# Nanobody swaps against a Saprospira grandis colicin D immunity protein domain-containing protein

Target: MLKKIATDINRLADMIWGEDYYDETEIDEFATAIDVDLGLYQLDSRKRYDPELEELRLKFIKILADWESIR

Starting nanobody, numbered sequentially along the chain: QVQLQESGGGLVQAGGSLRLSCAASGNTRIIQATGWYRQAPGKEREFVAGIAREKTDYADSVKGRFTISRDNAKNTVYLQMNSLKPEDTAVYYCAALLFYTPTEYWGQGTQVTVSS

Co-folded model of the target and the binder:
């Protein structure tokens, strides 16, 4: 699960800043899917305080903030 | 600020059913995910079920017996518990995880007791 979330976060960044065009709806829908998976993963108390998860969560939040600032 | 209030706990015979409710109030728009947890005496709190938007997840021990759902109009998350077993006896808690912060809000818990 964390590998998939990490991959999807990197893909989100590429959708926003990469060479190919994606419209705002496509970016928003993909970001929402990541948010849902991250939320469900964090609900498992055995995984909630994983340092790798914390790193990914902070990266995702930063990408969303940057996206909001340019849209 | 989010407040959570559980209800619906009680005493039930094995094989019976209960529906727990987790009513949220306050700034509920920032809730990323809601989960149910339980803690039996002398054991650590364990995950039971969770919901984020349309997706749900369950602990293996409850799959097929418990169903989590949400009524957005009432800001309430439900846990339908069927085919209850004595090992389901615990205090059940709901918790809300927020999107922009590692802050979590917990209810005070509701007792579920399943007699054999």
């Amino acid at each position: 699960m964390l590998k998939k979330i990490a991959t999807d976060i990197n893909r989100l960044a590429d959708m926003i800043w990469g060479e190919d065009y994606y419209d705002e709806t496509e970016i928003d829908e993909f970001a929402t899917a990541i948010d849902v998976d991250l939320g469900l993963y964090q609900l498992d108390s055995r995984k909630r305080y994983d340092p790798e998860l914390e790193e990914l969560r902070l990266k995702f939040i930063k990408i969303l903030a940057d996206w909001e600032s340019i849209r | 600020q989010v407040q959570l209030q559980e209800s619906g706990g009680g005493l039930v015979q094995a094989g019976g059913s209960l529906r727990l409710s987790c009513a949220a109030s306050g700034n509920t728009r920032i809730i990323q995910a809601t989960g149910w947890y339980r803690q039996a005496p002398g054991k650590e709190r364990e995950f039971v079920a969770g919901i984020a938007r349309e997706k749900t997840d369950y602990a293996d021990s409850v799959k097929g017996r418990f169903t989590i759902s949400r009524d957005n109009a009432k800001n309430t998350v439900y846990l339908q518990m069927n085919s209850l077993k004595p090992e389901d006896t615990a205090v059940y808690y709901c918790a809300a995880l927020l999107f922009y912060t590692p802050t979590e809000y917990w209810g005070q818990g509701t007792q579920v007791t399943v007699s054999s």

All structures and binding outcomes here came from computed predictions, not measurements.

## Gly50Asp

The Gly50Asp variant was predicted to bind far less tightly than the incumbent, at that point the starting design. Gly50, in the binder's CDR2, had just grazed the target's Leu40 and Leu43. The aspartate version could not be placed reliably, plausibly because it pushed a charged side chain into a tight, greasy spot.

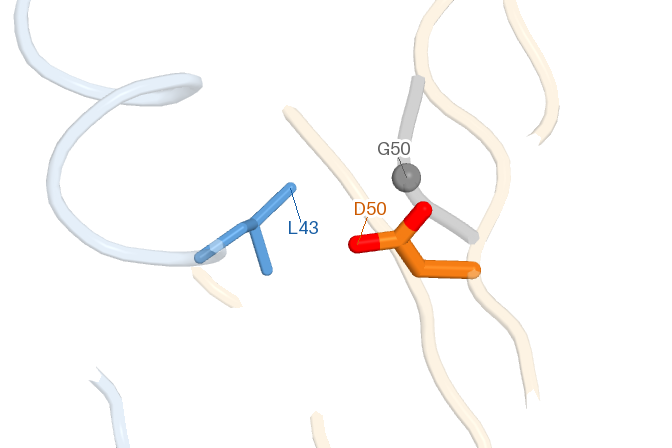
Gly50Asp near the target's Leu43, with the old side chain gray, the new one orange and target residues blue. Only one of the repeated predictions is pictured each time, with dashes for its possible hydrogen bonds; the text goes by what most predictions agree on, which may be fewer bonds.

## Gly50Glu

Carrying Gly50Glu, the binder was expected to attach much less firmly, and its position was again uncertain. Extra reach did not rescue a carboxylate facing the target's leucines. With only acids tried here, I could not separate size from charge.

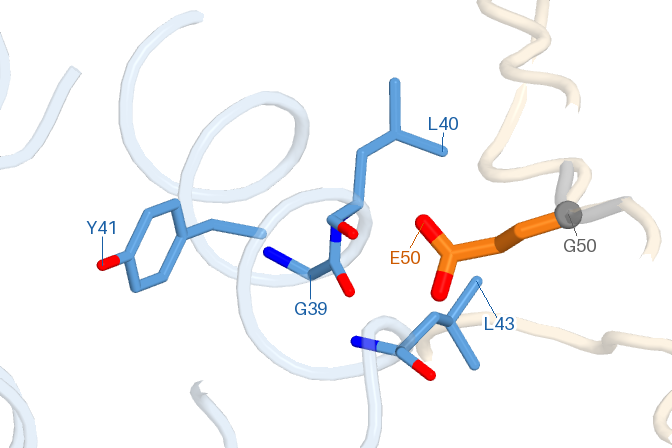
Gly50Glu laid onto the earlier design's pose, beside target Gly39, Leu40, Tyr41 and Leu43.

## Ala33Lys

With Ala33Lys, modelled engagement was impaired. The CDR1 alanine had nestled against the target's Gly39 and Leu43, whereas lysine gave no dependable binding arrangement. A helical glycine lets a partner approach closely, so there was probably little room for a long side chain.

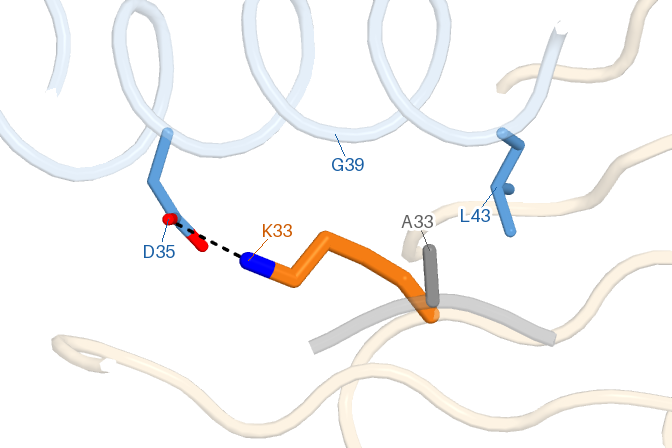
Ala33Lys with target Asp35, Gly39 and Leu43.

## Ala52Tyr

Ala52Tyr came out as a far weaker predicted hit than the incumbent. The binder's Ala52, in CDR2, had rested on target Val36 and Leu40. Tyrosine left the docking unresolved, suggesting that a site snug around a methyl group could not take a ring.

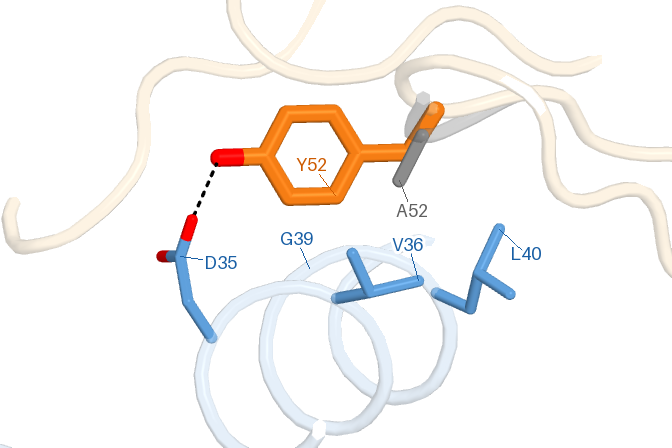
Ala52Tyr with target Asp35, Val36, Gly39 and Leu40.

## Ala52Phe

The Ala52Phe variant was computed to bind far less tightly, also without a trustworthy placement. Phenylalanine lacks tyrosine's hydroxyl and should suit the target's Val36 and Leu40 chemically, so bulk was the likelier problem for both aromatics.

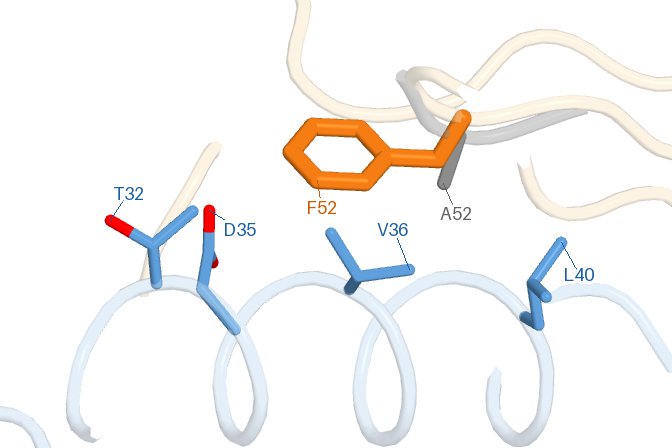
Ala52Phe superposed on the earlier design's pose, with target Thr32, Asp35, Val36 and Leu40.

## Ala33Leu

Carrying Ala33Leu, the binder was predicted to hold on much less firmly. Alanine's fit against target Gly39 and Leu43 gave way to an uncertain complex. Since leucine is uncharged, crowding offered a better common explanation at this position than lysine's charge did.

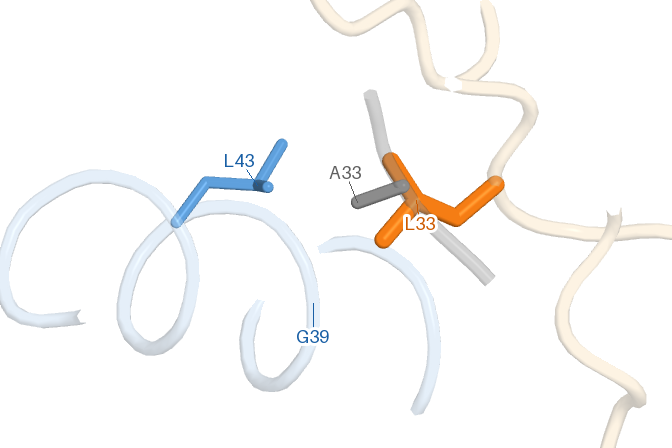
Ala33Leu beside target Gly39 and Leu43.

## Thr56Leu

Thr56Leu impaired the predicted engagement. This CDR2 threonine had only skimmed the target's Leu40, and the leucine version had no reliable docking. Such a marginal contact did not explain the loss, though the larger side chain may have disturbed the loop.

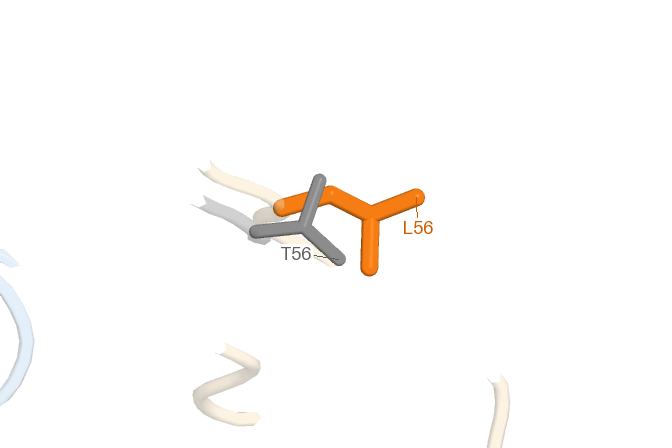
Thr56Leu, with no target residue close enough to draw.

## Arg53Lys

Arg53Lys was a comparable hit to the incumbent in the prediction. Both CDR2 side chains lay against target Thr32 and Val36, although the binder's Glu104 lost its packing with target Arg48. A long aliphatic stem seemed sufficient here, whichever basic tip it carried. Arginine stayed.

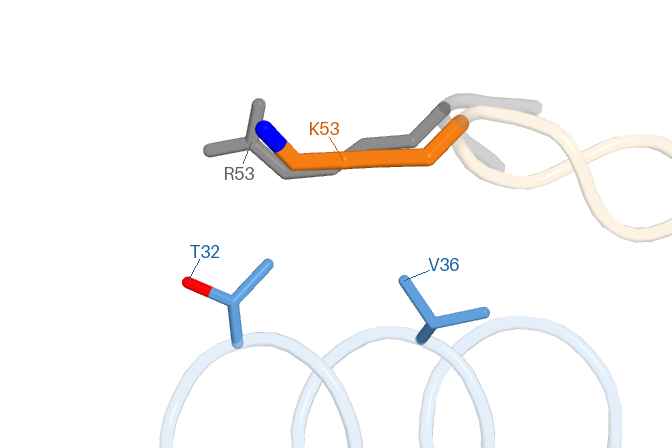
Arg53Lys with target Thr32 and Val36.

## Glu104Tyr

The Glu104Tyr variant was modelled as binding about as tightly as the incumbent. Glu104, in CDR3, had leaned on target Arg48 and formed a salt bridge with it. Tyrosine instead hydrogen-bonded to the backbone of target Gln42 and touched Leu43, while the binder's Leu97 shifted from target Leu43 to Gly39. The trade looked even, and it was not kept.

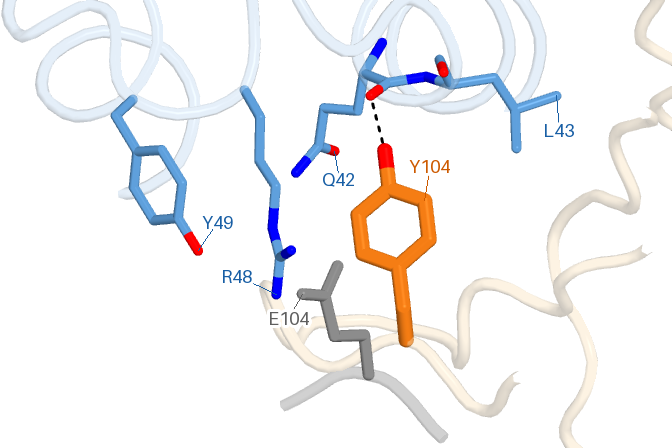
Glu104Tyr among target Gln42, Leu43, Arg48 and Tyr49.

## Glu104Leu

Carrying Glu104Leu, the binder was expected to attach more firmly, and this became the incumbent. Leucine gave up the salt bridge and only brushed target Leu43 and Arg48. The binder's Leu97 again moved toward target Gly39, but tyrosine had produced that shift without a gain. The contacts left the improvement unexplained, though they suggested the salt bridge was dispensable.

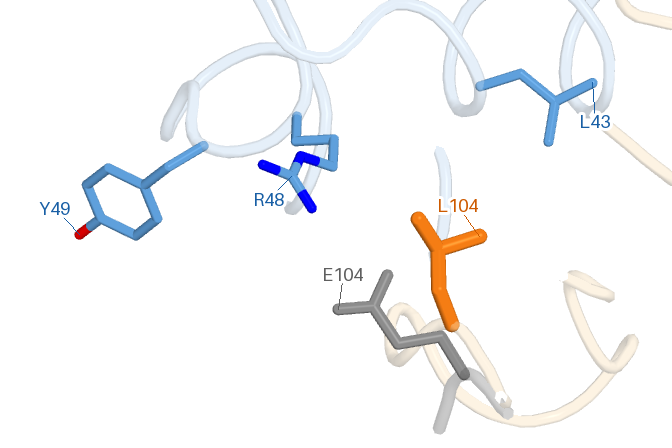
Glu104Leu with target Leu43, Arg48 and Tyr49.

## Thr56Val

With Thr56Val, predicted engagement was preserved, and the incumbent stood. Valine grazed target Leu40 just as threonine had. The two share a compact, beta-branched shape that leucine lacks, so shape probably mattered more than the hydroxyl.

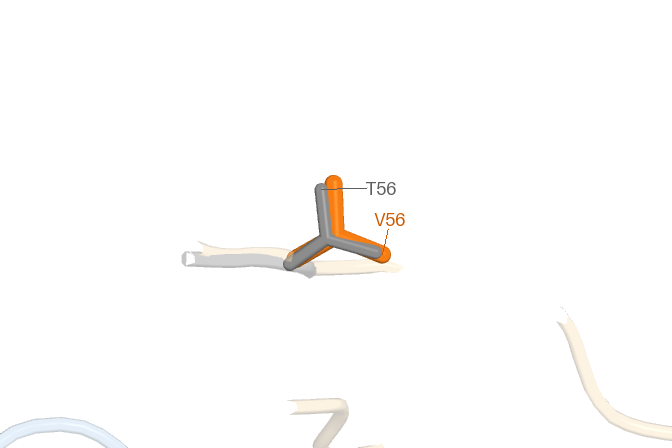
Thr56Val, with no target residue within drawing range.

## Asp57Gly

Asp57Gly made a weaker computed hit than the incumbent. The binder's Asp57 had no consistent target contact, and glycine picked up only a faint one with target Leu40. That did not account for the drop, but glycine may have loosened CDR2.

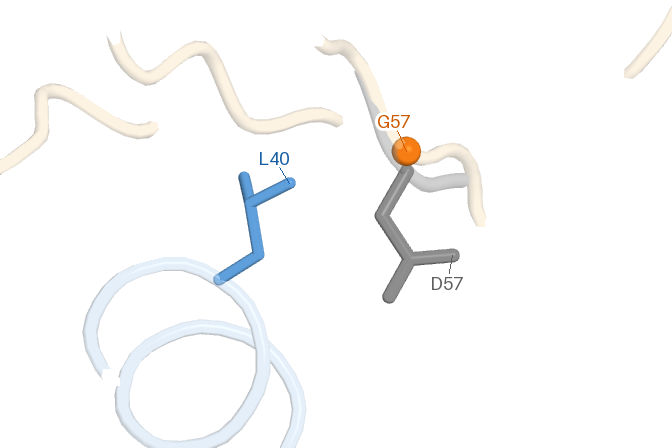
Asp57Gly near target Leu40.

## Pro102Gly

The Pro102Gly variant was predicted to bind more tightly and took over as incumbent. The CDR3 proline had sat against target Arg57, whereas glycine made a backbone hydrogen bond to target Arg46. The binder's Phe99 also left target Asp35, settled against Phe60 and Ile61, and hydrogen-bonded through its backbone to Arg57. My reading was that removing proline's constraint let the loop deliver its aromatic ring to a more hydrophobic surface.

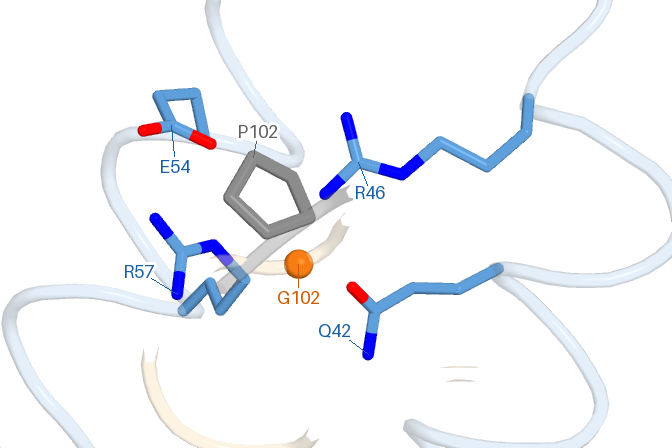
Pro102Gly with target Gln42, Arg46, Glu54 and Arg57.

## Ile30Ser

Carrying Ile30Ser, the binder was expected to attach with about equal firmness. Neither residue at this CDR1 position touched the target consistently. The binder's Tyr100 gained contact with target Ile61, but no clear benefit followed, and isoleucine stayed.

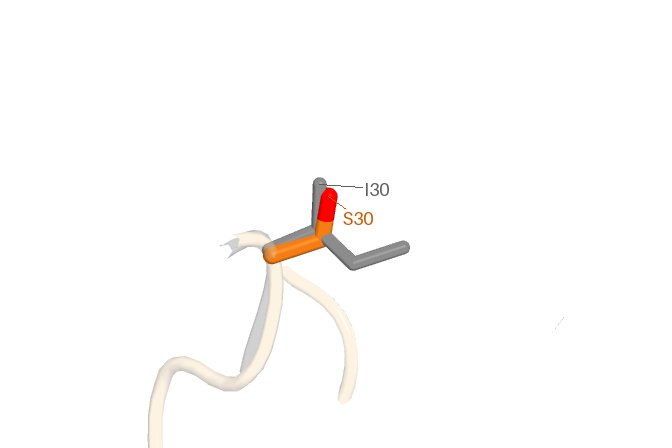
Ile30Ser, with no target residue near enough to show.

## Leu98Asp

Leu98Asp enhanced the modelled engagement and joined Glu104Leu and Pro102Gly in the incumbent. Neither side chain at this CDR3 position made a lasting target contact, so the contacts offered no explanation. Aspartate might have favored a useful loop shape next to the binder's Phe99.

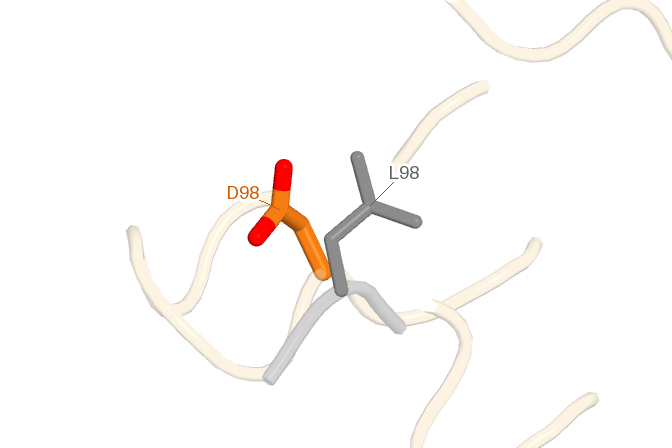
Leu98Asp, with no target residue close enough to appear.

## Ala33Val

Ala33Val was a far weaker predicted hit than the incumbent and was dropped. Valine still met target Gly39 and Leu43, but the binder's neighboring Gln32 lost its packing against target Asp35 and its hydrogen bonds to that residue's side chain and backbone. Even two extra methyl groups apparently displaced the loop, consistent with the crowding inferred for lysine and leucine.

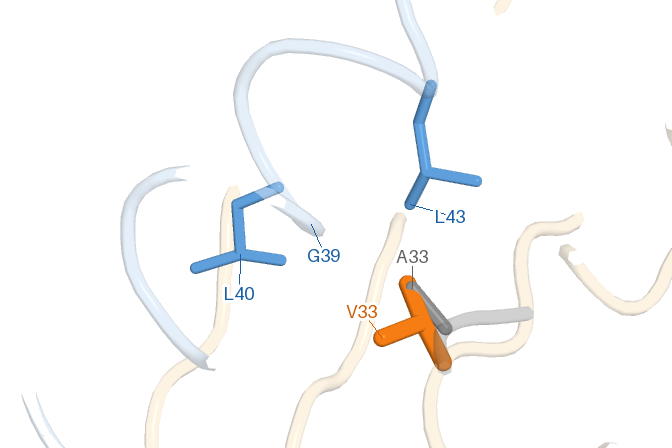
Ala33Val with target Gly39, Leu40 and Leu43.

## What the predictions favored

The best design combined Leu98Asp, Pro102Gly and Glu104Leu, all in CDR3. It was predicted to bind far better than the start, with a confidently modelled interface.

Its sequence: QVQLQESGGGLVQAGGSLRLSCAASGNTRIIQATGWYRQAPGKEREFVAGIAREKTDYADSVKGRFTISRDNAKNTVYLQMNSLKPEDTAVYYCAALDFYTGTLYWGQGTQVTVSS

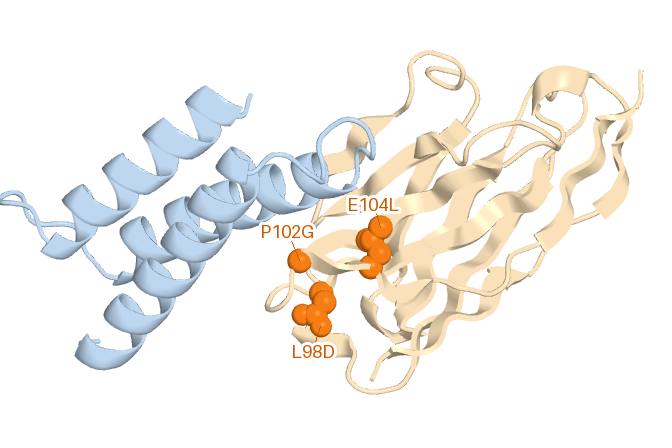
The whole final complex, with the target pale blue, the binder pale orange and the side chains changed from the start as orange spheres.

The predictions favored a close fit along the target helix running from Thr32 to Leu43. The binder's Ala33 and Ala52 supplied small nonpolar contacts, and Gly50 sat close by. Around them, binder Gln32 hydrogen-bonded to target Asp35 and Gln42, and binder Lys55 paired with target Asp37. Position 53 accepted either long basic residue against target Thr32 and Val36. From the framework, Tyr37 hydrogen-bonded to the backbone of target Leu43, and Phe47 covered target Leu43 and Asp44. Of these supporting positions, only 53 was varied.

In CDR3, the models favored aspartate at 98, glycine at 102 and leucine at 104, although none was a firm contact in the final complex. Binder Leu97 lay against target Gly39 and Gln42, and the ring of binder Phe99 rested on target Phe60, Ile61 and Leu64. The backbones of Phe99 and Tyr100 both hydrogen-bonded to target Arg57.

On the binder, the predictions argued against anything larger than alanine at 33, acids at 50, aromatics at 52, leucine at 56 and glycine at 57. Overall, they favored keeping small residues against the central helix and giving CDR3 the freedom to reach the hydrophobic patch beside it.